The target was a DUF6086 family protein from Actinoallomurus.

Target sequence: MIERASTGRQRSRVDRSFSGVGVVRVSCLFRVGEETVWAPSAEAGRLYVGMTKCLAAGGGRATGVRTVAEDVFEIDPQPFDALIEVAYKEYFTSTNRVYRSQLHGWLLTSLVLLARAGITVTPSTDEEREFVEDICEHAKAMPS

Starting minibinder sequence: SNILSIKSSKKEKDGITYTLYFRDKDGELWKATFKKKDTDRHVKIMENYMTEEMVAELKRRIKKLN

Predicted complex (target, then binder):
């Protein structure tokens, strides 16, 4: 059963599974090529894009994230990787606790997306290895 | 194309599962997950929410994955 918002029904809006699997509404998509790499809530997607734009602007860089529709974004792996490489280096060289705290979640999300785009960061220090160990668990909260 | 993405995955006991993202005729965004063995049944149901062009594209994309 596919539920559509335009129906305007008074009754509970219930998504129903087809035989063995379900069909559900989606708020937001991130794609690499023809593959969806993240399907977040609208709030999480909007925040991520906003933070990415802010960080890219600070360094005069492209985001690597292109708006295709109100609810669909495409990731260009090369400029995206370039932005993430800079932010990764800044995170691990900074001694500013607040700055690192503000970057932490965004960087984890970005590394998951980068990995799903086929680009894996190779940690070179114990601190970096410890950080990268969180990627797999973080990815479990990022449906695709 | 309003068939935004489709991929297959294999689970140990369940065989091949397709994950489809599409925009329906009214512009709403959907995720559909269905087993390869149930493809004809699910496509028939989804036809009510798709144009003929979308259905043809979906069938073509599924064939390419196989």
């Amino acid at each position: 059963m596919i539920e559509r918002a335009s129906t305007g029904r008074q009754r509970s809006r219930v998504d129903r599974s087809f035989s063995g699997v379900g069909v559900v509404r989606v708020s937001c998509l991130f794609r690499v090529g023809e593959e969806t790499v993240w399907a977040p809530s609208a709030e999480a997607g909007r925040l991520y894009v906003g933070m990415t734009k802010c960080l890219a602007a600070g360094g005069g860089r492209a985001t690597g994230v292109r708006t295709v529709a109100e609810d669909v974004f495409e990731i260009d792996p090369q400029p995206f990787d370039a932005l993430i490489e800079v932010a990764y280096k800044e995170y691990f060289t900074s001694t500013n606790r607040v700055y690192r705290s503000q970057l932490h979640g965004w960087l984890l999300t970005s590394l998951v997306l980068l990995a799903r785009a086929g680009i894996t960061v190779t940690p070179s220090t114990d601190e970096e290895r410890e950080f990268v160990e969180d990627i797999c668990e973080h990815a479990k909260a990022m449906p695709s | 194309s309003n068939i935004l993405s489709i991929k297959s995955s294999k689970k140990e006991k369940d065989g091949i599962t397709y994950t489809l993202y599409f925009r329906d005729k009214d512009g709403e965004l959907w995720k559909a997950t269905f087993k390869k063995k149930d493809t004809d049944r699910h496509v028939k149901i989804m036809e009510n929410y798709m144009t003929e062009e979308m259905v043809a594209e979906l069938k073509r994309r599924i064939k390419k994955l196989n």

All structures and binding effects were predicted by computation, and none was measured experimentally.

## Design 1: I45F

Ile45, in the binder's first helix, rested against target Phe18. The I45F variant's predicted grip was about as tight as before. Phenylalanine met the same residue, so the larger ring apparently added little to an existing hydrophobic contact. The starting sequence remained the working design.

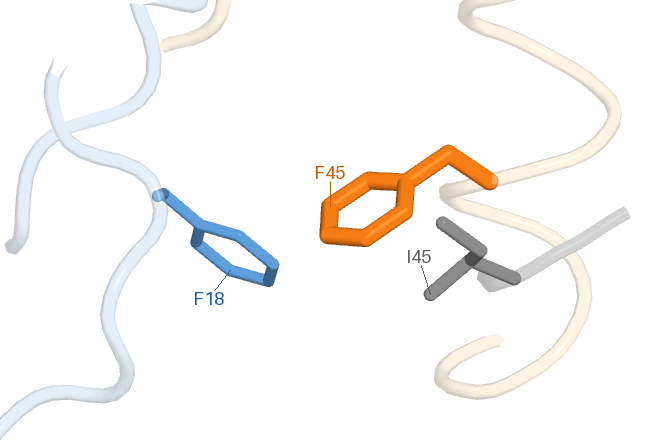
I45F beside target Phe18, with the old side chain in gray, the new one in orange and target residues in blue. Dashes in these pictures mark polar contacts in a single prediction; some don't hold up in repeat predictions, and the text doesn't count them.

## Design 2: L29F

Binder Leu29, in the third strand, formed a backbone hydrogen bond with target Val26 and contacted target Val26, Leu29 and Asp71. When L29F was evaluated for binding, the prediction was unfavorable. Phenylalanine kept these interactions and also reached target Val72, so the contacts did not explain the decline. Leucine was retained.

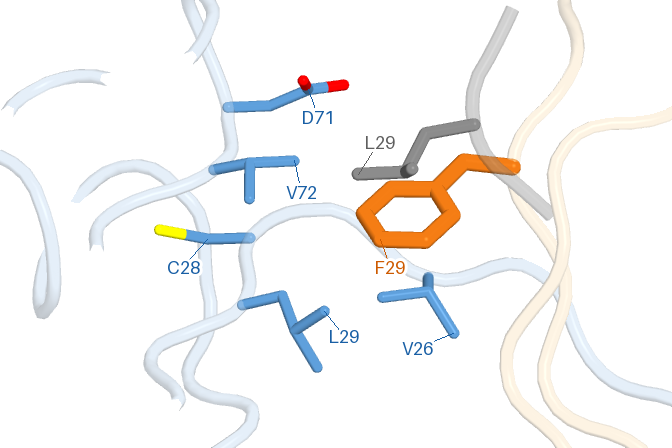
L29F with target Val26, Cys28, Leu29, Asp71 and Val72.

## Design 3: F22G

Phe22, in the binder's second strand, had no persistent contact with the target. With F22G, predicted binding deteriorated. Glycine made no contact either, but binder Trp30 lost touch with target Arg4, Val24 and Arg25, while the first helix gained contacts with target Phe18 and Val21. Replacing a large hydrophobic residue with flexible glycine may have weakened the sheet that presented Trp30. The mutation was discarded.

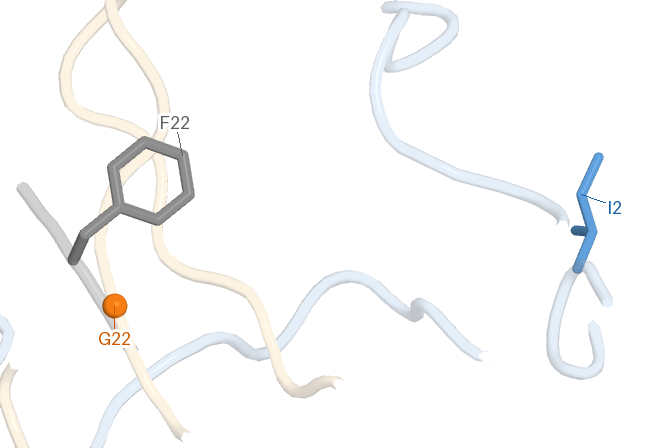
F22G with target Ile2.

## Design 4: K7Q

Lys7, in the binder's first strand, only grazed target Glu35, Thr36 and Ser144. K7Q was predicted to stabilize the complex. Glutamine lay against Glu35 and formed a hydrogen bond to the Thr36 backbone. Its shorter, neutral side chain probably suited this exposed stretch of backbone better than lysine, despite the acidic residue nearby. This variant became the working design.

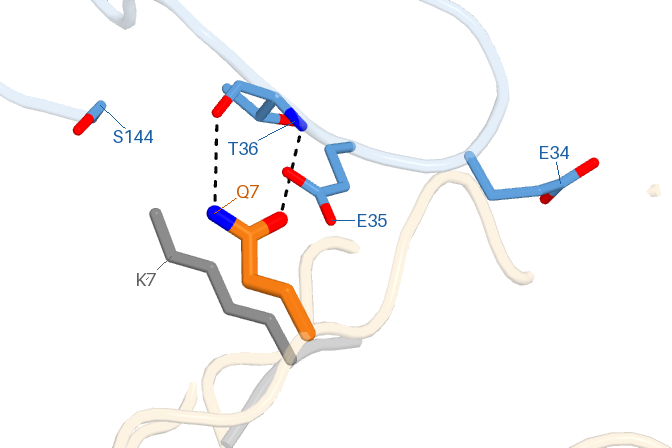
K7Q with target Glu34, Glu35, Thr36 and Ser144.

## Design 5: Q7P

Q7P replaced the binder glutamine that contacted target Glu35 and the Thr36 backbone. The modelled interaction lost strength against the working design. Proline made no lasting contact, and binder Ser5 also lost its interactions with Glu35 and Thr36. Lacking a backbone NH and fitting poorly in strands, proline probably disturbed the segment as well as removing the side-chain amide. Gln7 was kept.

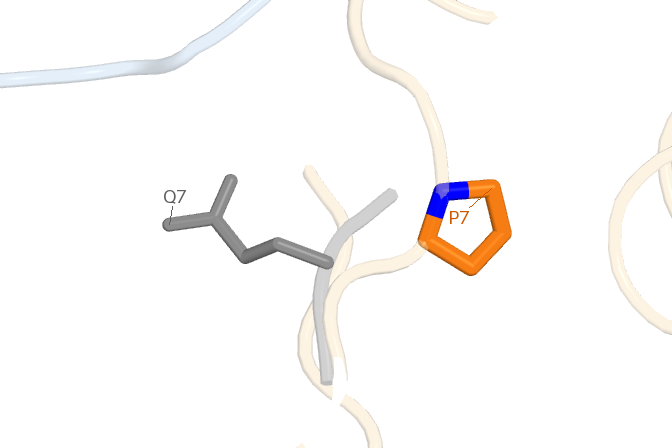
Q7P, with the old binder superimposed on the new pose and no target residue near enough to draw.

## Design 6: E12D

Glu12 sat in a binder loop without regular target contact. The E12D variant's computed grip was essentially no tighter or looser. Aspartate also stayed clear of the target, and a shorter side chain of the same charge presumably mattered little there. The working design was unchanged.

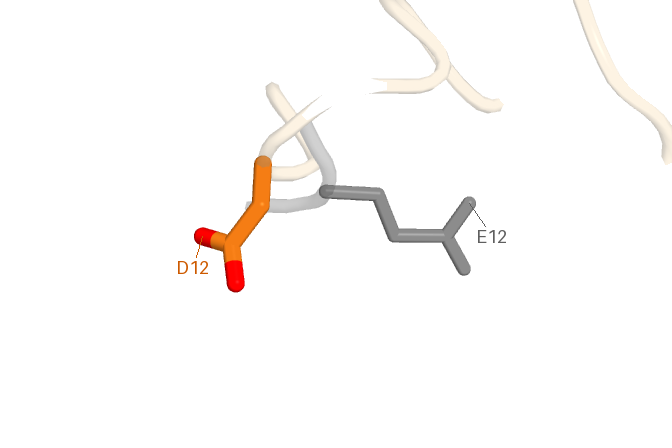
E12D, with the old binder overlaid on the new pose and no target residue within drawing range.

## Design 7: S5Q

Ser5, in the binder's first strand, touched target Glu35 and hydrogen-bonded to Thr36. The binding prediction for S5Q was strongly unfavorable. Glutamine kept those interactions and added others, including hydrogen bonds to the backbone of target Glu34 and Thr36. However, binder Tyr21 lost its packing against target Ala39 and Ser144, and the salt bridge from binder Arg61 to target Glu34 disappeared. The longer side chain may have gained local contacts by displacing the surrounding interface. Serine was retained.

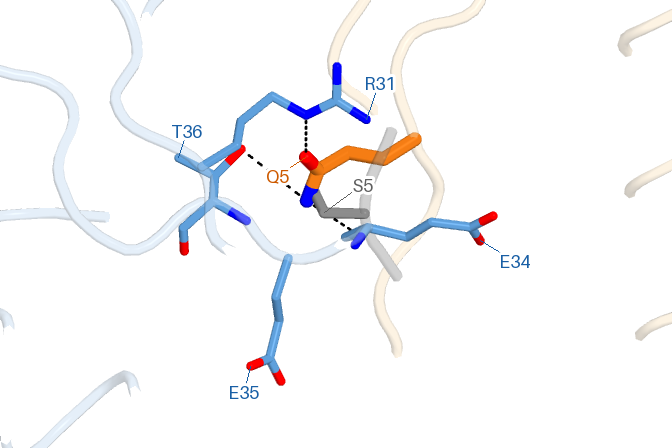
S5Q with target Arg31, Glu34, Glu35 and Thr36.

## Design 8: R41L

Arg41, in the binder's first helix, had hydrogen-bonded to target Ser19 in the starting model but had no stable contact in the working design. With R41L, predicted binding improved. Leucine settled against target Phe18, and binder Tyr49 gained a contact with target Val23. A nonpolar side chain probably matched this hydrophobic stretch better than a flexible, charged one. R41L joined K7Q in the working design.

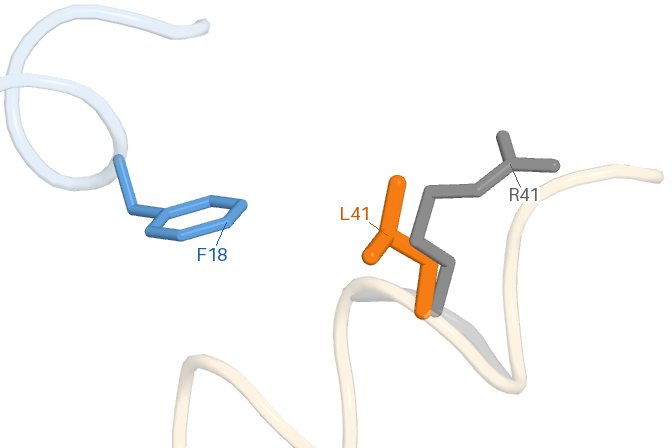
R41L with target Phe18, the old binder superimposed on the new pose.

## Design 9: K44S

Lys44, in the same binder helix, did not consistently touch the target. K44S destabilized the modelled complex. Serine made no contact either, and binder Tyr49 lost its contact with target Val23. The effect was presumably indirect, perhaps reflecting serine's lower tendency to form helices. The mutation was not adopted.

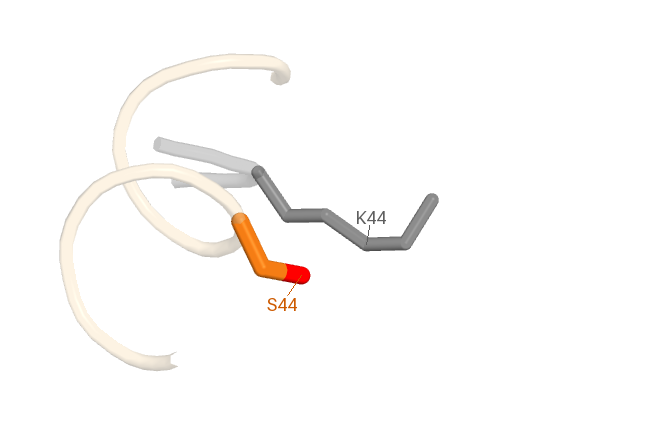
K44S, with no target residue close enough to show.

## Design 10: W30Y

Trp30, in the binder's third strand, lay against target Arg11, Val23, Val24 and Arg25. The W30Y variant's predicted interaction roughly matched the working design in strength. Tyrosine lost Arg11 but still covered Val23 through Arg25, suggesting that a smaller aromatic ring sufficed for this surface. Trp30 stayed in place.

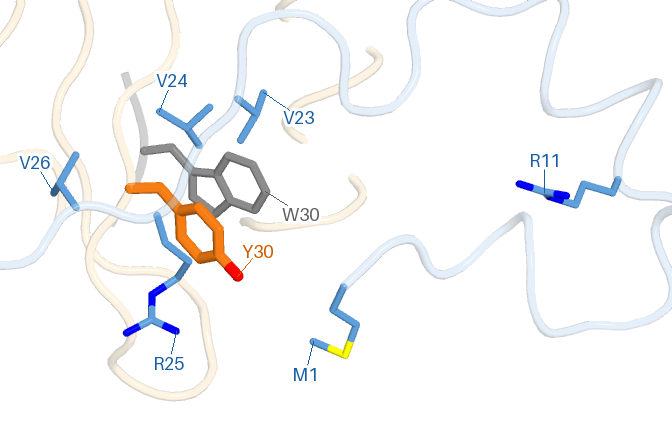
W30Y with target Met1, Arg11, Val23, Val24, Arg25 and Val26.

## Design 11: L29F

L29F was next made in the K7Q/R41L background, where binder Leu29 contacted target Val26 and Asp71 and kept its backbone bond to Val26. The variant's predicted grip was much looser. Phenylalanine added contacts with target Leu29 and Val72, while binder Ser5 lost its packing on target Glu35 but gained hydrogen bonds to the nearby target backbone, and binder Tyr49 left target Val23. Together with design 2, this suggested that the ring fitted less well than leucine despite touching more residues. The mutation was dropped.

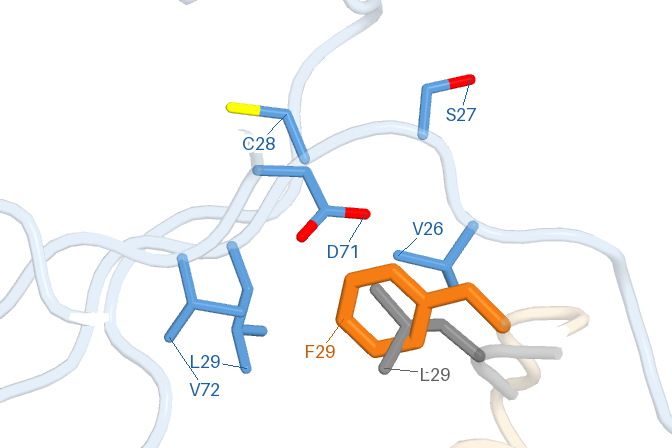
L29F with target Val26, Ser27, Cys28, Leu29, Asp71 and Val72.

## Design 12: R23I

Arg23, in the binder's second strand, formed a salt bridge with target Asp71. Evaluation of R23I returned a strongly unfavorable binding prediction. Isoleucine only brushed target Ala69, and binder Leu29 also lost contact with Asp71. The aspartate was left without its charged partner, a loss that new hydrophobic contacts elsewhere apparently could not offset. Arginine was kept.

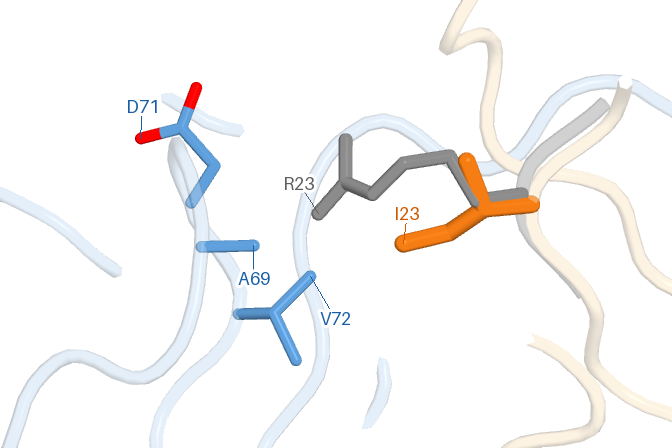
R23I with target Ala69, Asp71 and Val72.

## Design 13: H42A

His42, in the binder's first helix, made only marginal contact with target Val21 in the working design. With H42A, computed binding improved. Alanine packed against Val21, as did binder Phe34, Leu41 and Ile45, although binder Gln7 lost its contact with target Glu35. Removing the bulky, polar ring probably let a hydrophobic cluster close around the valine. The working design became K7Q/R41L/H42A.

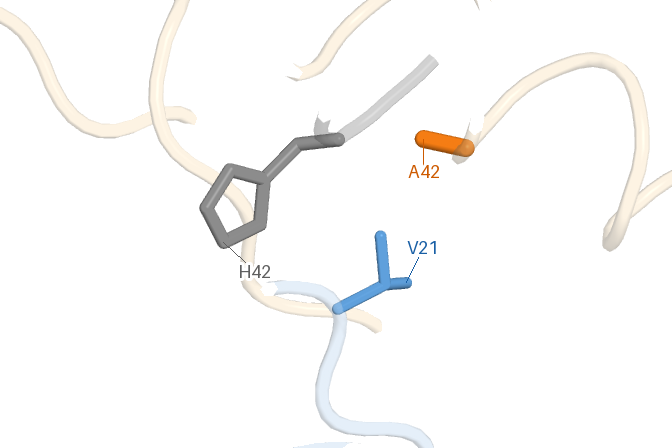
H42A with target Val21.

## Design 14: K31F

Lys31, in the binder's third strand, lay against target Val24 and paired with it through a backbone hydrogen bond. K31F was predicted to destabilize the complex substantially. The backbone bond survived, but the packing was lost. Lysine's flexible hydrocarbon stem may have fitted along the valine in a way that a rigid ring could not. Lysine was retained.

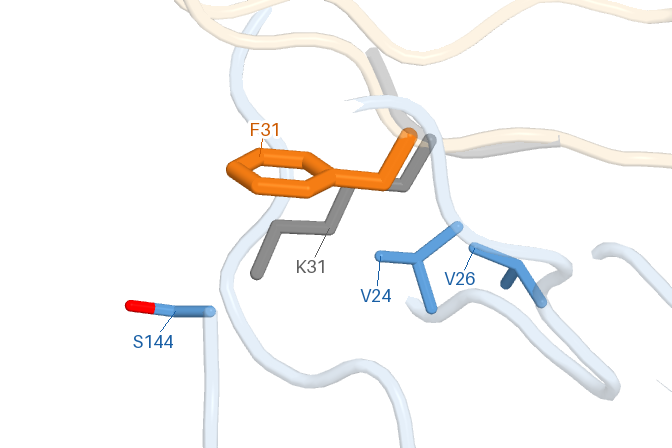
K31F with target Val24, Val26 and Ser144.

## Design 15: A32H

Ala32, the next residue in that binder strand, lightly touched target Gly22 and Val23. The A32H variant's predicted interaction was weaker than that of the working design. Histidine packed against Val23, but binder Phe34, Leu41 and Ala42 all lost contact with target Val21. The added bulk probably pushed apart the cluster formed in design 13. The mutation was set aside.

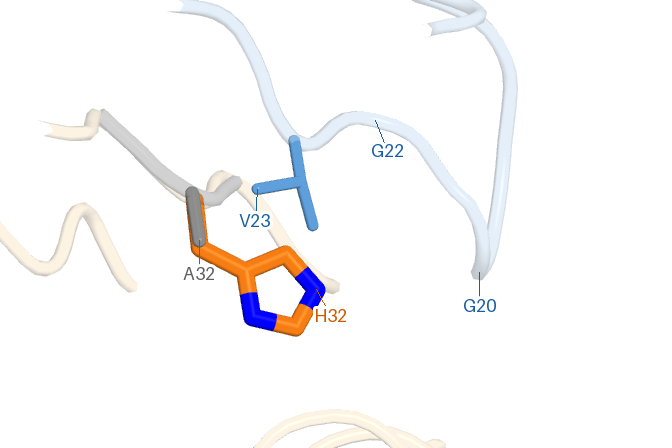
A32H with target Gly20, Gly22 and Val23.

## Design 16: E28Q

Glu28, in the binder's third strand, lay against target Arg25 and formed a salt bridge with it. The E28Q variant's modelled grip was about the same. Glutamine preserved the packing and replaced the salt bridge with a hydrogen bond, suggesting that the charge itself was dispensable here. The working design kept Glu28.

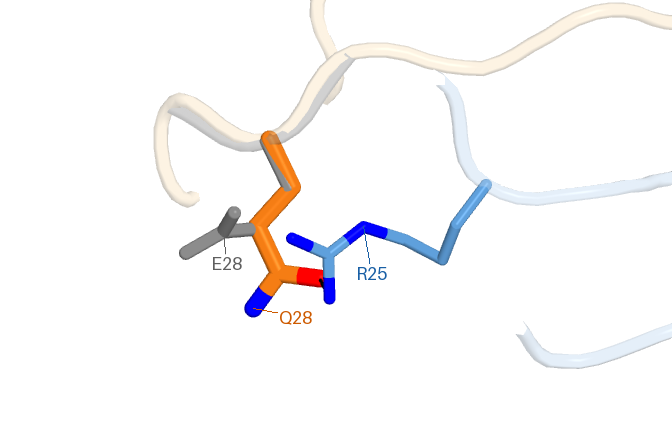
E28Q with target Arg25.

## Design 17: Y21E

Tyr21, in the binder's second strand, contacted target Val26, Leu29, Thr36, Ala39 and Ser144 and hydrogen-bonded to the Ser144 backbone. The binding prediction for Y21E was unfavorable. Glutamate made only a hydrogen bond to Thr36, while binder Ser5 and Gln7 lost theirs to that residue. A charged side chain probably could not replace the ring on this largely nonpolar patch. Tyrosine was retained.

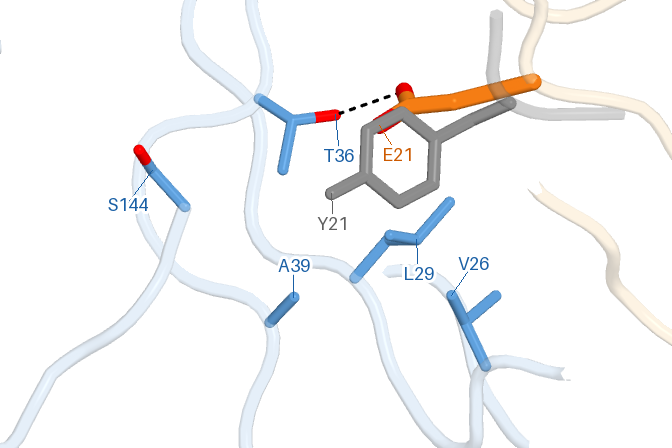
Y21E with target Val26, Leu29, Thr36, Ala39 and Ser144.

## Final design and target preferences

The best design, K7Q/R41L/H42A, had a confidently modelled interface and was predicted to bind far better than the starting minibinder.

Final sequence: SNILSIQSSKKEKDGITYTLYFRDKDGELWKATFKKKDTDLAVKIMENYMTEEMVAELKRRIKKLN

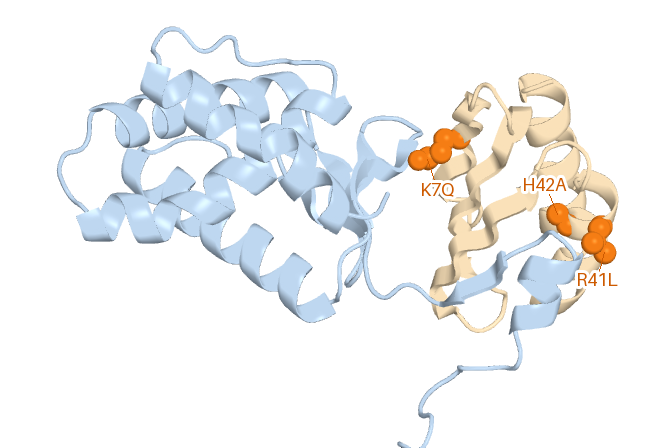
The final complex, with the target in pale blue, the binder in pale orange and the mutated side chains as orange spheres.

The modelled interface rested on backbone pairing of binder residues 29, 31 and 33 with target Val26, Val24 and Gly22. Along this strand, the predictions favored leucine at 29 and lysine at 31 over phenylalanine, and a small residue at 32. They accepted tryptophan or tyrosine at 30, and glutamate or glutamine at 28 opposite target Arg25.

On the binder's other strands, the predictions favored Tyr21 on the patch around target Val26 and Leu29, Arg23 opposite target Asp71, and a small Ser5 with an amide-bearing Gln7 bonding to target Thr36. In the first helix, they favored nonpolar Leu41 and compact Ala42, which joined binder Phe34 and Ile45 around target Val21.

The predictions disfavored extra bulk at binder positions 5, 29 and 32 even when it added local contacts, as well as an acidic residue at 21 and loss of the salt bridge at 23. They also disfavored proline at 7, glycine at 22 and serine at 44, all of which probably compromised the scaffold that held the contacting residues in place.